Student: The site on this target features a tyrosine on a helix, with a pair of strands nearby. The target is an HTH arsR-type domain-containing protein from a Thermoprotei archaeon, and the binder is a nanobody, numbered sequentially.

Target: MPEKILSVTEALRNPRRRLIVSYLIERLEVPFSKLARELNMSAGTLYNHLAILLRVGLINMYRKRGRVFVRINEELLINKRVNKCVSSV

Starting nanobody: QVQLQESGGGLVQAGDSLRLSCAASGRSIRIYWGGWFRQAPGKEREFVAGIVWDDGSTHYADFVKGRFTISRDNVKNTVYLQMNSLKPEDTAVYYCAALATSDDGEIEEIKQYWGQGTQVTVSS

This is the structural model for those sequences.
């Protein structure tokens, strides 16, 4: 088992991965094929970035009705907002 | 549940070749992507190569520079990494990874699975 895990910060240093996350934040869940087309990425390039985003917990992926979907992990977004609220109390 | 088992690592001399294998096993397995990562002592894990299962398209880290070739066998659910012209800086534990489902259902979560790793050591 690997001992060292990529951080969210390290995963988001890549501008293409930031683009993917920004796109998903507004749409929550999209088909893989649409994500590839809209961001002008090959399937291979997209899968490589998604593997990294999935490892750090920023996204989830599903198969539904024979299609692959990519979804933002809203729990990470909520946790960051909670941290902000704690500082204002 | 998917299990990945790497093999083919070892000790070799600079300039030699090695072929790594990663066999996936599990009930009702469906693989979407397979890849290799590596981790040298004290360093972060880094991407080496990946392959899209459906169309076989491949992707490589810049440091590979044509020395490695990733491939897969759909029948055996196995991913391969052919490593040529090995250098001492290629010394690392090599991990197989896959994006896969292993359940029957209307909606199946695609999970990332990892092997235990195989040591590759390249002496000068």
């Amino acid at each position: 088992m690997p001992e060292k895990i990529l951080s969210v910060t390290e995963a988001l240093r890549n501008p293409r991965r930031r683009l993917i996350v920004s796109y998903l934040i507004e749409r929550l869940e999209v088909p893989f094929s649409k994500l590839a087309r809209e961001l002008n990425m090959s399937a291979g390039t997209l899968y490589n970035h998604l593997a990294i985003l999935l490892r750090v917990g920023l996204i989830n992926m599903y198969r539904k009705r024979g299609r692959v979907f990519v979804r933002i992990n809203e729990e990470l977004l909520i946790n960051k907002r909670v941290n902000k609220c704690v500082s204002s109390v | 549940q998917v299990q990945l088992q790497e093999s083919g690592g070892g000790l070799v001399q600079a300039g030699d070749s090695l072929r790594l294998s990663c066999a996936a096993s599990g009930r009702s397995i469906r693989i979407y992507w397979g890849g290799w990562f590596r981790q040298a002592p004290g360093k972060e894990r880094e991407f080496v190569a990946g392959i899209v299962w459906d169309d076989g398209s491949t992707h490589y880290a810049d440091f590979v520079k044509g020395r490695f070739t990733i491939s897969r066998d759909n029948v055996k659910n196995t991913v391969y990494l052919q490593m040529n012209s090995l250098k001492p800086e290629d010394t690392a534990v090599y991990y197989c990874a896959a994006l896969a489902t292993s359940d029957d259902g209307e909606i199946e979560e695609i999970k990332q699975y990892w092997g235990q790793g195989t040591q590759v050591t390249v002496s000068s």

How do they meet?

Tutor: Every structure and binding effect here is inferred by computation, not observed. That tyrosine, the target's Y47, is surrounded by the binder's Y32 and W33 from CDR1, V52 from CDR2 and L99 from CDR3. Further along CDR3, the binder's E108 and I110 form backbone hydrogen bonds with the target's strand at R63 and M61. Each step is compared with the parent, the best design so far.

Student: What does S57V do in CDR2?

Tutor: It is predicted to be tolerated, with no real change, so the starting design remains the parent. Neither serine nor valine holds a lasting contact with the target, which may explain the indifference. Elsewhere, the binder's Q112 picks up packing against the target's R55.

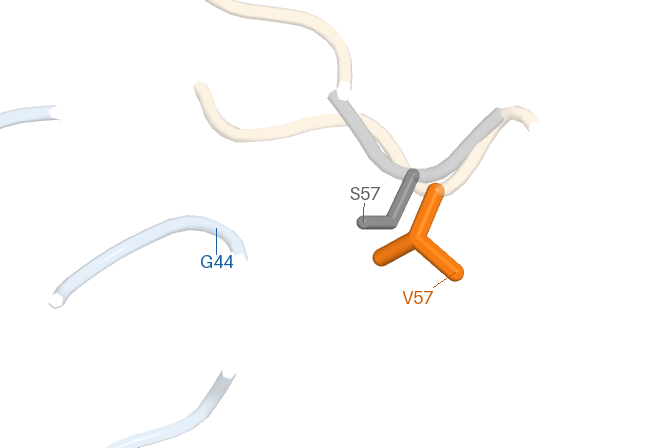
S57V near the target's G44, with the old side chain gray, the new one orange and target residues blue. Throughout, dashed lines are the polar contacts of just the one model drawn; the text follows the consensus of the predictions, so the two can differ.

Student: And I107D, in CDR3?

Tutor: This too is predicted to be tolerated, and the parent stays. Isoleucine lies against the target's Y62 and K64, whereas aspartate only grazes R63 and K64. Contacts appear elsewhere, including the binder's V52 against the target's A43. They may compensate, or the isoleucine's packing may simply contribute little.

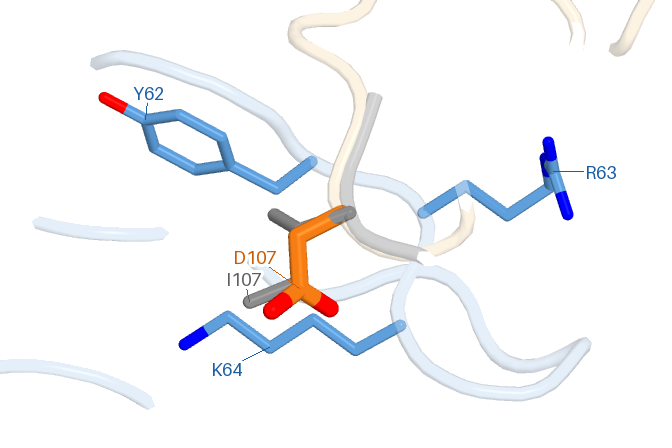
I107D with the target's Y62, R63 and K64.

Student: What about Q112Y, later in that loop?

Tutor: The prediction is a tolerated, essentially neutral mutation, which is not kept. Glutamine hydrogen-bonds to the backbone of the target's A51, while tyrosine rests against A51 and R55. Trading a polar bond for ring packing seems to come out even.

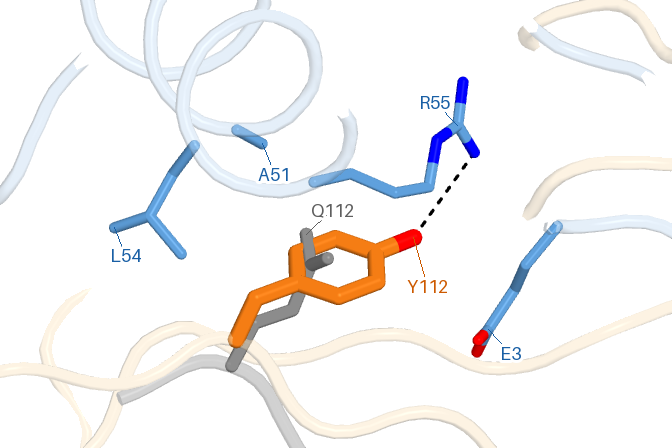
Q112Y with the target's E3, A51, L54 and R55.

Student: The next step combines S57G and E108Q. How does it fare?

Tutor: The pair is predicted to be advantageous and becomes the parent. Binder position 57 still has no stable contact. Glutamine at 108 keeps the backbone hydrogen bond to the target's R63 but gives up glutamate's salt bridge, so that charge pair appears dispensable. The contacts don't explain the gain, and neither mutation can be credited alone.

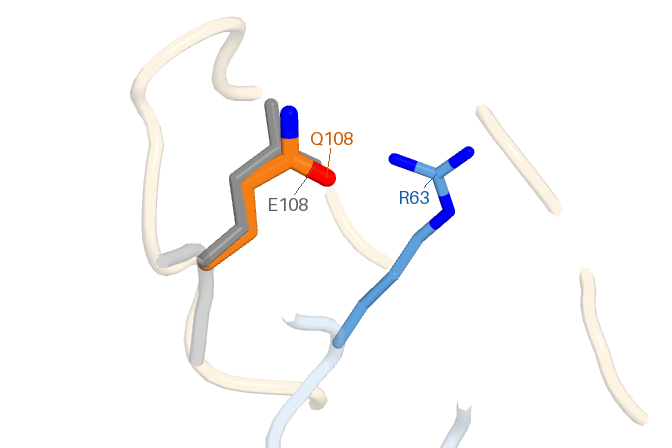
E108Q beside the target's R63.

Student: What happens with Y32I in CDR1?

Tutor: It is predicted to be strongly advantageous and is carried forward. Tyrosine spreads across the target's Y47, R63 and V68, while isoleucine touches only Y47. Meanwhile the binder's I110 gains packing on R63, its E44 forms a salt bridge with the target's R13, and its W114 reaches the target's I52, although Q112 loses its bond to A51. A more compact hydrophobic side chain may let the whole binder settle better.

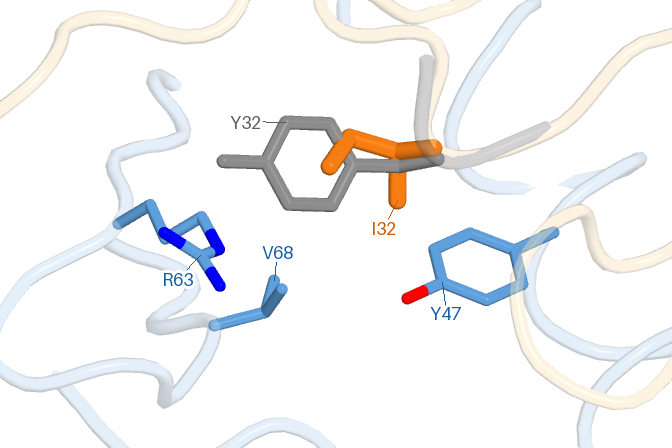
Y32I with the target's Y47, R63 and V68.

Student: How does Q112L compare with that parent?

Tutor: It is predicted to be severely damaging, and is dropped. The parent's glutamine lies against the target's L54 and R55. With leucine, the binder cannot be placed reliably, so there are no new contacts to interpret. A wholly nonpolar side chain may sit poorly beside the arginine.

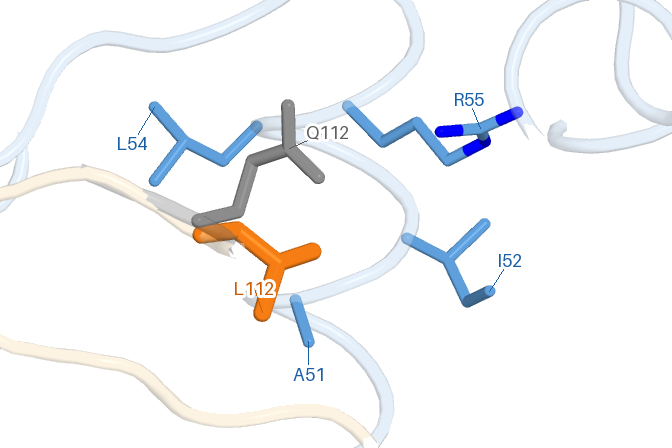
Q112L laid onto the earlier design's pose, with the target's A51, I52, L54 and R55.

Student: And I110L, in CDR3?

Tutor: Heavy damage is predicted, so isoleucine stays. It pairs its backbone with the target's M61 and packs against M61, Y62, R63 and V68. The leucine variant has no trustworthy binding arrangement. The two residues are equal in size, but isoleucine branches next to the backbone, which favors strand geometry and may fit this surface better.

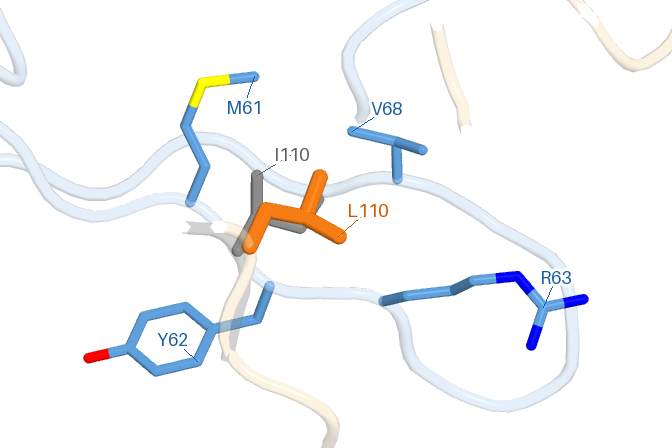
I110L with the target's M61, Y62, R63 and V68.

Student: What if H59Y in CDR2 comes together with I110M?

Tutor: That combination is predicted to be very damaging and is discarded. In the parent, the binder's H59 rests on the target's G44 and T45 and hydrogen-bonds to T45, while I110 holds the strand. The variant's placement is too uncertain to describe. A larger ring, an unbranched methionine or both could be responsible.

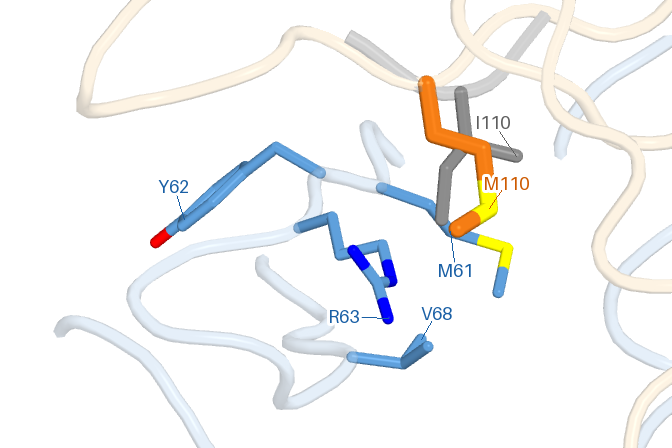
I110M with the target's M61, Y62, R63 and V68.

Student: What does I110D do alone?

Tutor: It is predicted to be badly damaging, and the parent stands. No dependable complex emerges. Although the target's R63 is close, aspartate puts a charge where isoleucine covers the nonpolar M61 and V68. It also favors strands less, so this result fits the idea that both shape and hydrophobicity matter here.

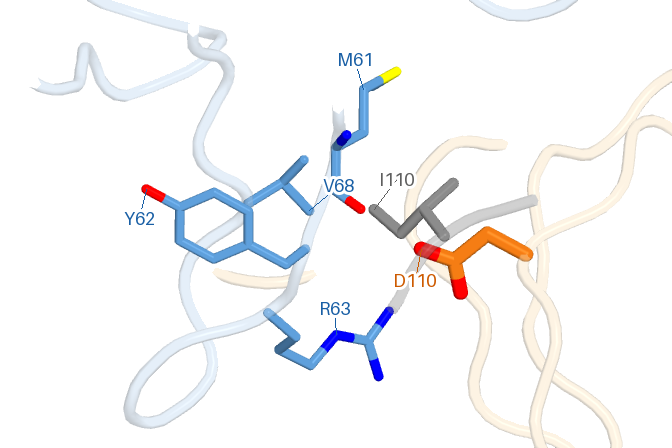
I110D with the target's M61, Y62, R63 and V68.

Student: Back at binder position 112, how about Q112M?

Tutor: The mutation is predicted to be highly damaging and is not kept. Where glutamine meets the target's L54 and R55, methionine leaves the binding arrangement unresolved. Glutamine and the tolerated tyrosine both have polar tips, which leucine and methionine lack. That may be the distinction, though tyrosine is tested only in the starting design.

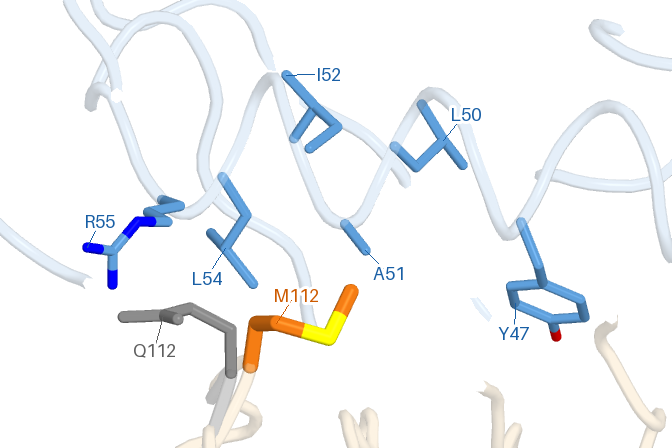
Q112M laid onto the earlier design's pose, with the target's Y47, L50, A51, I52, L54 and R55.

Student: What comes of I32G?

Tutor: It is predicted to be seriously damaging, so I32 remains. Glycine removes the side chain that touches the target's Y47, and no reliable placement is found. It may also loosen CDR1. Taken with tyrosine and isoleucine, this suggests that the position needs hydrophobic bulk in moderation.

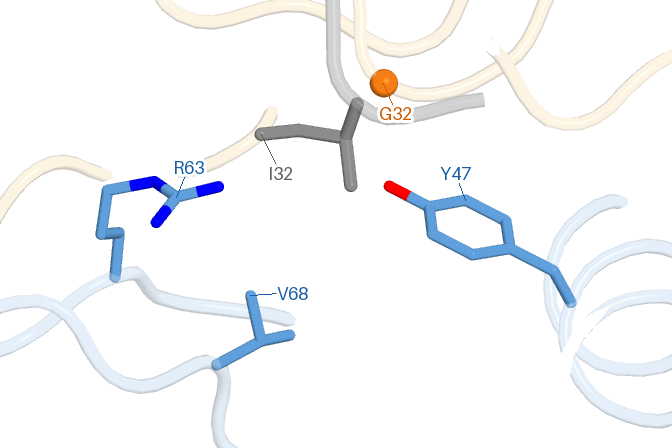
I32G with the target's Y47, R63 and V68.

Student: And E109L, in CDR3?

Tutor: Substantial damage is predicted, and glutamate is retained. Both side chains only brush the target's M61 and Y62. The binder's Q108 gains a hydrogen bond to R63, and its W114 loses the target's I52. These contacts don't account for so large a drop.

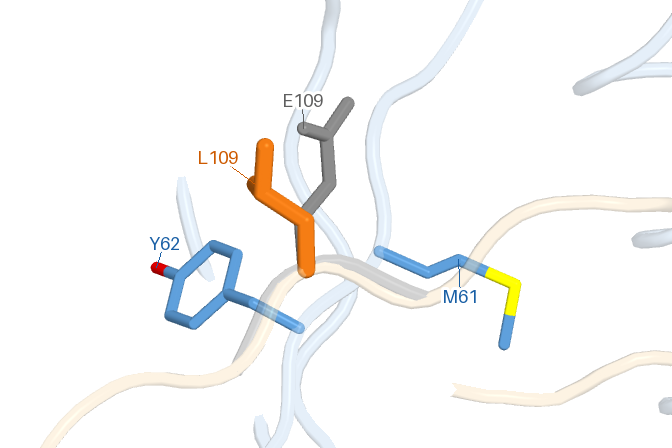
E109L with the target's M61 and Y62.

Student: What about L99Y, at the start of CDR3?

Tutor: It is predicted to be strongly damaging and is left behind. Leucine packs against the target's Y47, A51 and M61. Tyrosine keeps those, adds L50 and L54, and hydrogen-bonds to the backbone of Y47 and A51. However, the binder's F37, V52 and H59 lose interactions with the target's I52, A43 and T45, respectively. The larger ring may gain local contacts by pushing the rest of the binder out of place.

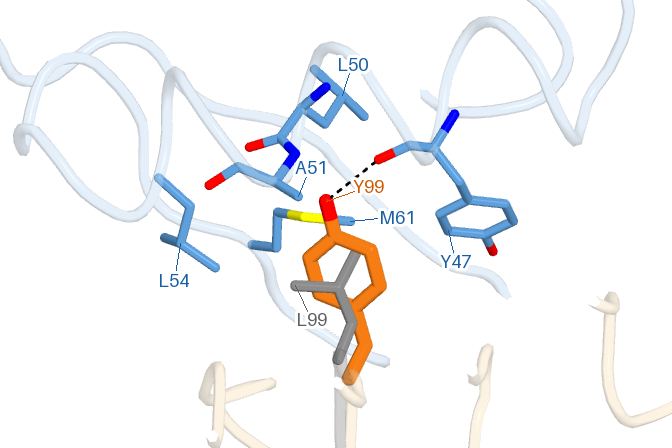
L99Y with the target's Y47, L50, A51, L54 and M61.

Student: How does V52A fare in CDR2?

Tutor: It is predicted to be damaging, though less drastically, and valine stays. Valine spans the target's A43 and Y47, while alanine reaches only Y47. Some contacts form elsewhere, but the binder's L99 comes off Y47, and the salt bridge from its E44 to the target's R13 is among the other losses. Valine's extra bulk probably helps seat the binder around the tyrosine.

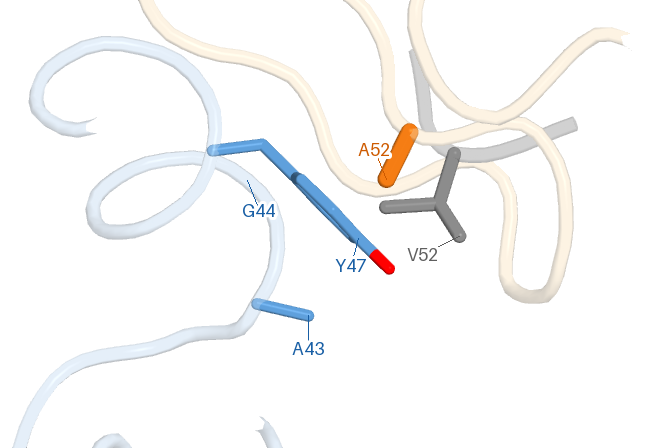
V52A with the target's A43, G44 and Y47.

Student: What does I107D do in the current parent?

Tutor: Again it is predicted to be tolerated, without a gain that would change the parent. Aspartate keeps contact with the target's K64 but loses Y62, and the binder's V52 slips off A43. Similar outcomes in two backgrounds suggest that position 107 does not need to be hydrophobic.

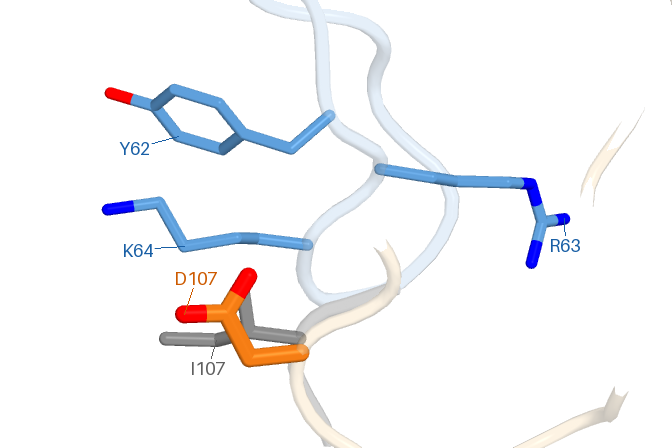
I107D with the target's Y62, R63 and K64.

Student: And the step pairing H59Y with Q108W?

Tutor: Together they are predicted to be severely damaging, and neither is kept. In the parent, H59 meets the target's G44 and T45, and Q108 pairs with the backbone of R63. The variant cannot be positioned with any certainty. Both mutations add bulk, but H59Y is never tested alone, so the blame cannot be assigned.

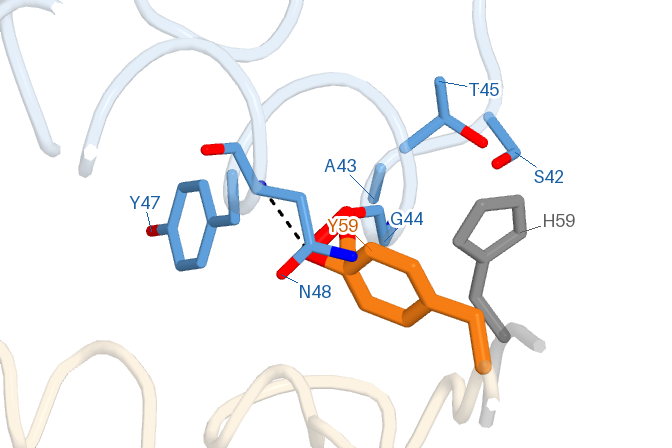
H59Y with the target's S42, A43, G44, T45, Y47 and N48.

Student: What happens with H59F?

Tutor: It is predicted to be very damaging, so histidine stays. Phenylalanine packs against the target's A43 and G44 but cannot make histidine's hydrogen bond to T45. The binder's W33 also loses the target's N48, and its F37 and E44 lose their partners. This spot may prefer a smaller, polar ring, which would also fit both combinations containing H59Y.

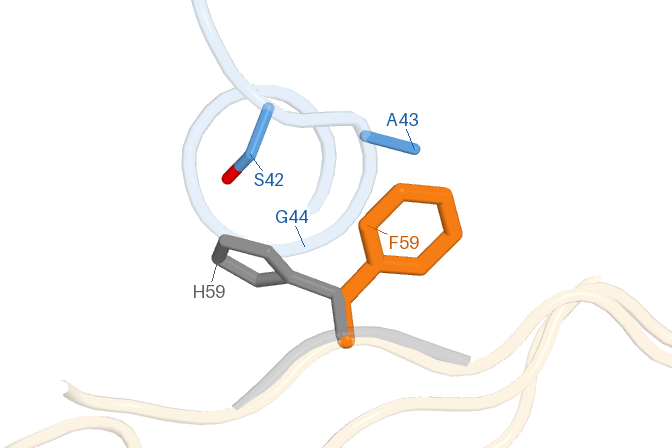
H59F with the old binder laid onto the new pose, beside the target's S42, A43 and G44.

Student: What about E109P?

Tutor: The prediction is that it is heavily damaging, and it is set aside. Proline, like glutamate, hardly reaches the target's M61 and Y62, and the changes elsewhere match those with leucine. Again the contacts offer little explanation. Both replacements remove a negative charge, which might matter near this basic strand or for the loop's own shape.

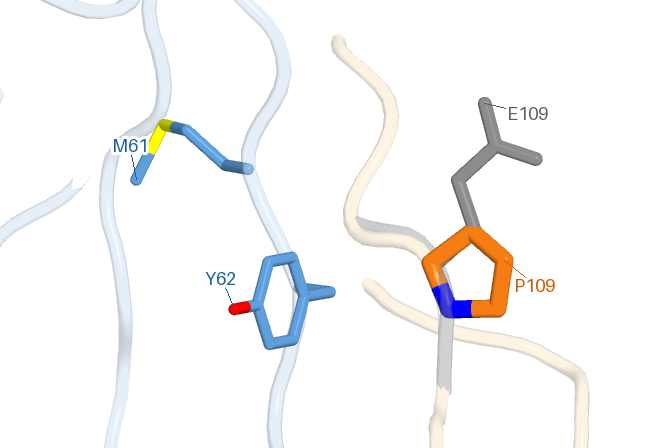
E109P with the target's M61 and Y62.

Student: And W33Y, in CDR1?

Tutor: It is predicted to be advantageous and becomes the parent. Tryptophan packs against the target's Y47 and N48. Tyrosine keeps both, adds G44 and hydrogen-bonds to N48, so a slimmer ring with a hydroxyl seems to suit this partly polar helix face. The binder's E44 trades its salt bridge with R13 for packing on the target's K4, while F37 loses the target's I52 and H59 loses its bond to T45. Evidently those interactions are not essential in the model.

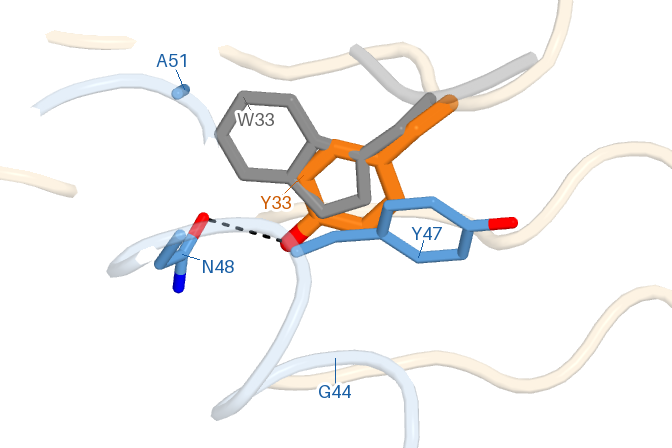
W33Y with the target's G44, Y47, N48 and A51.

Student: Which design comes out best overall?

Tutor: The one carrying Y32I, W33Y, S57G and E108Q. It is predicted to be far better than the start, and its modelled interface is confident.

Final nanobody: QVQLQESGGGLVQAGDSLRLSCAASGRSIRIIYGGWFRQAPGKEREFVAGIVWDDGGTHYADFVKGRFTISRDNVKNTVYLQMNSLKPEDTAVYYCAALATSDDGEIQEIKQYWGQGTQVTVSS

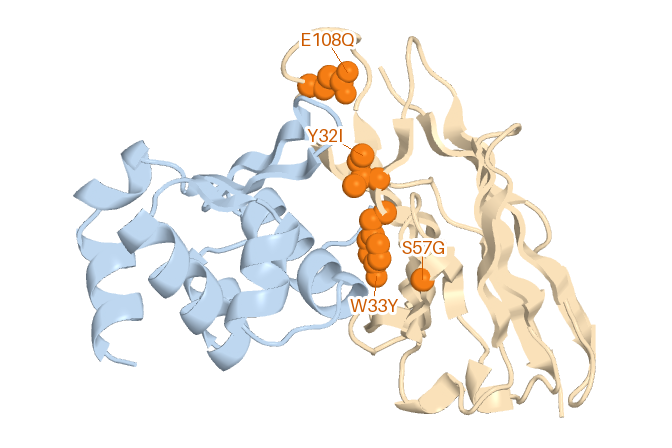
The whole final complex, with the target pale blue, the binder pale orange and side chains that differ from the start as orange spheres.

Student: So what does this target want from a binder?

Tutor: The predictions favor medium-sized hydrophobic side chains around the target's Y47, supplied by the binder's I32, V52 and L99. Beside them, they favor tyrosine at 33 to hydrogen-bond with the target's N48, and histidine at 59 against G44. Along the target's strand, they favor backbone pairing through the binder's Q108 and I110, with isoleucine specifically covering M61, Y62 and V68. A salt bridge to R63 appears unnecessary.

Binder positions 57 and 107 look permissive for the few residues tried. E109 and Q112 are worth keeping even though they make little contact in the final model, since nonpolar replacements are predicted to be damaging at both. The predictions also argue against trimming positions 32 or 52, placing bulky rings at 32, 59 or 99, and replacing I110, even with leucine.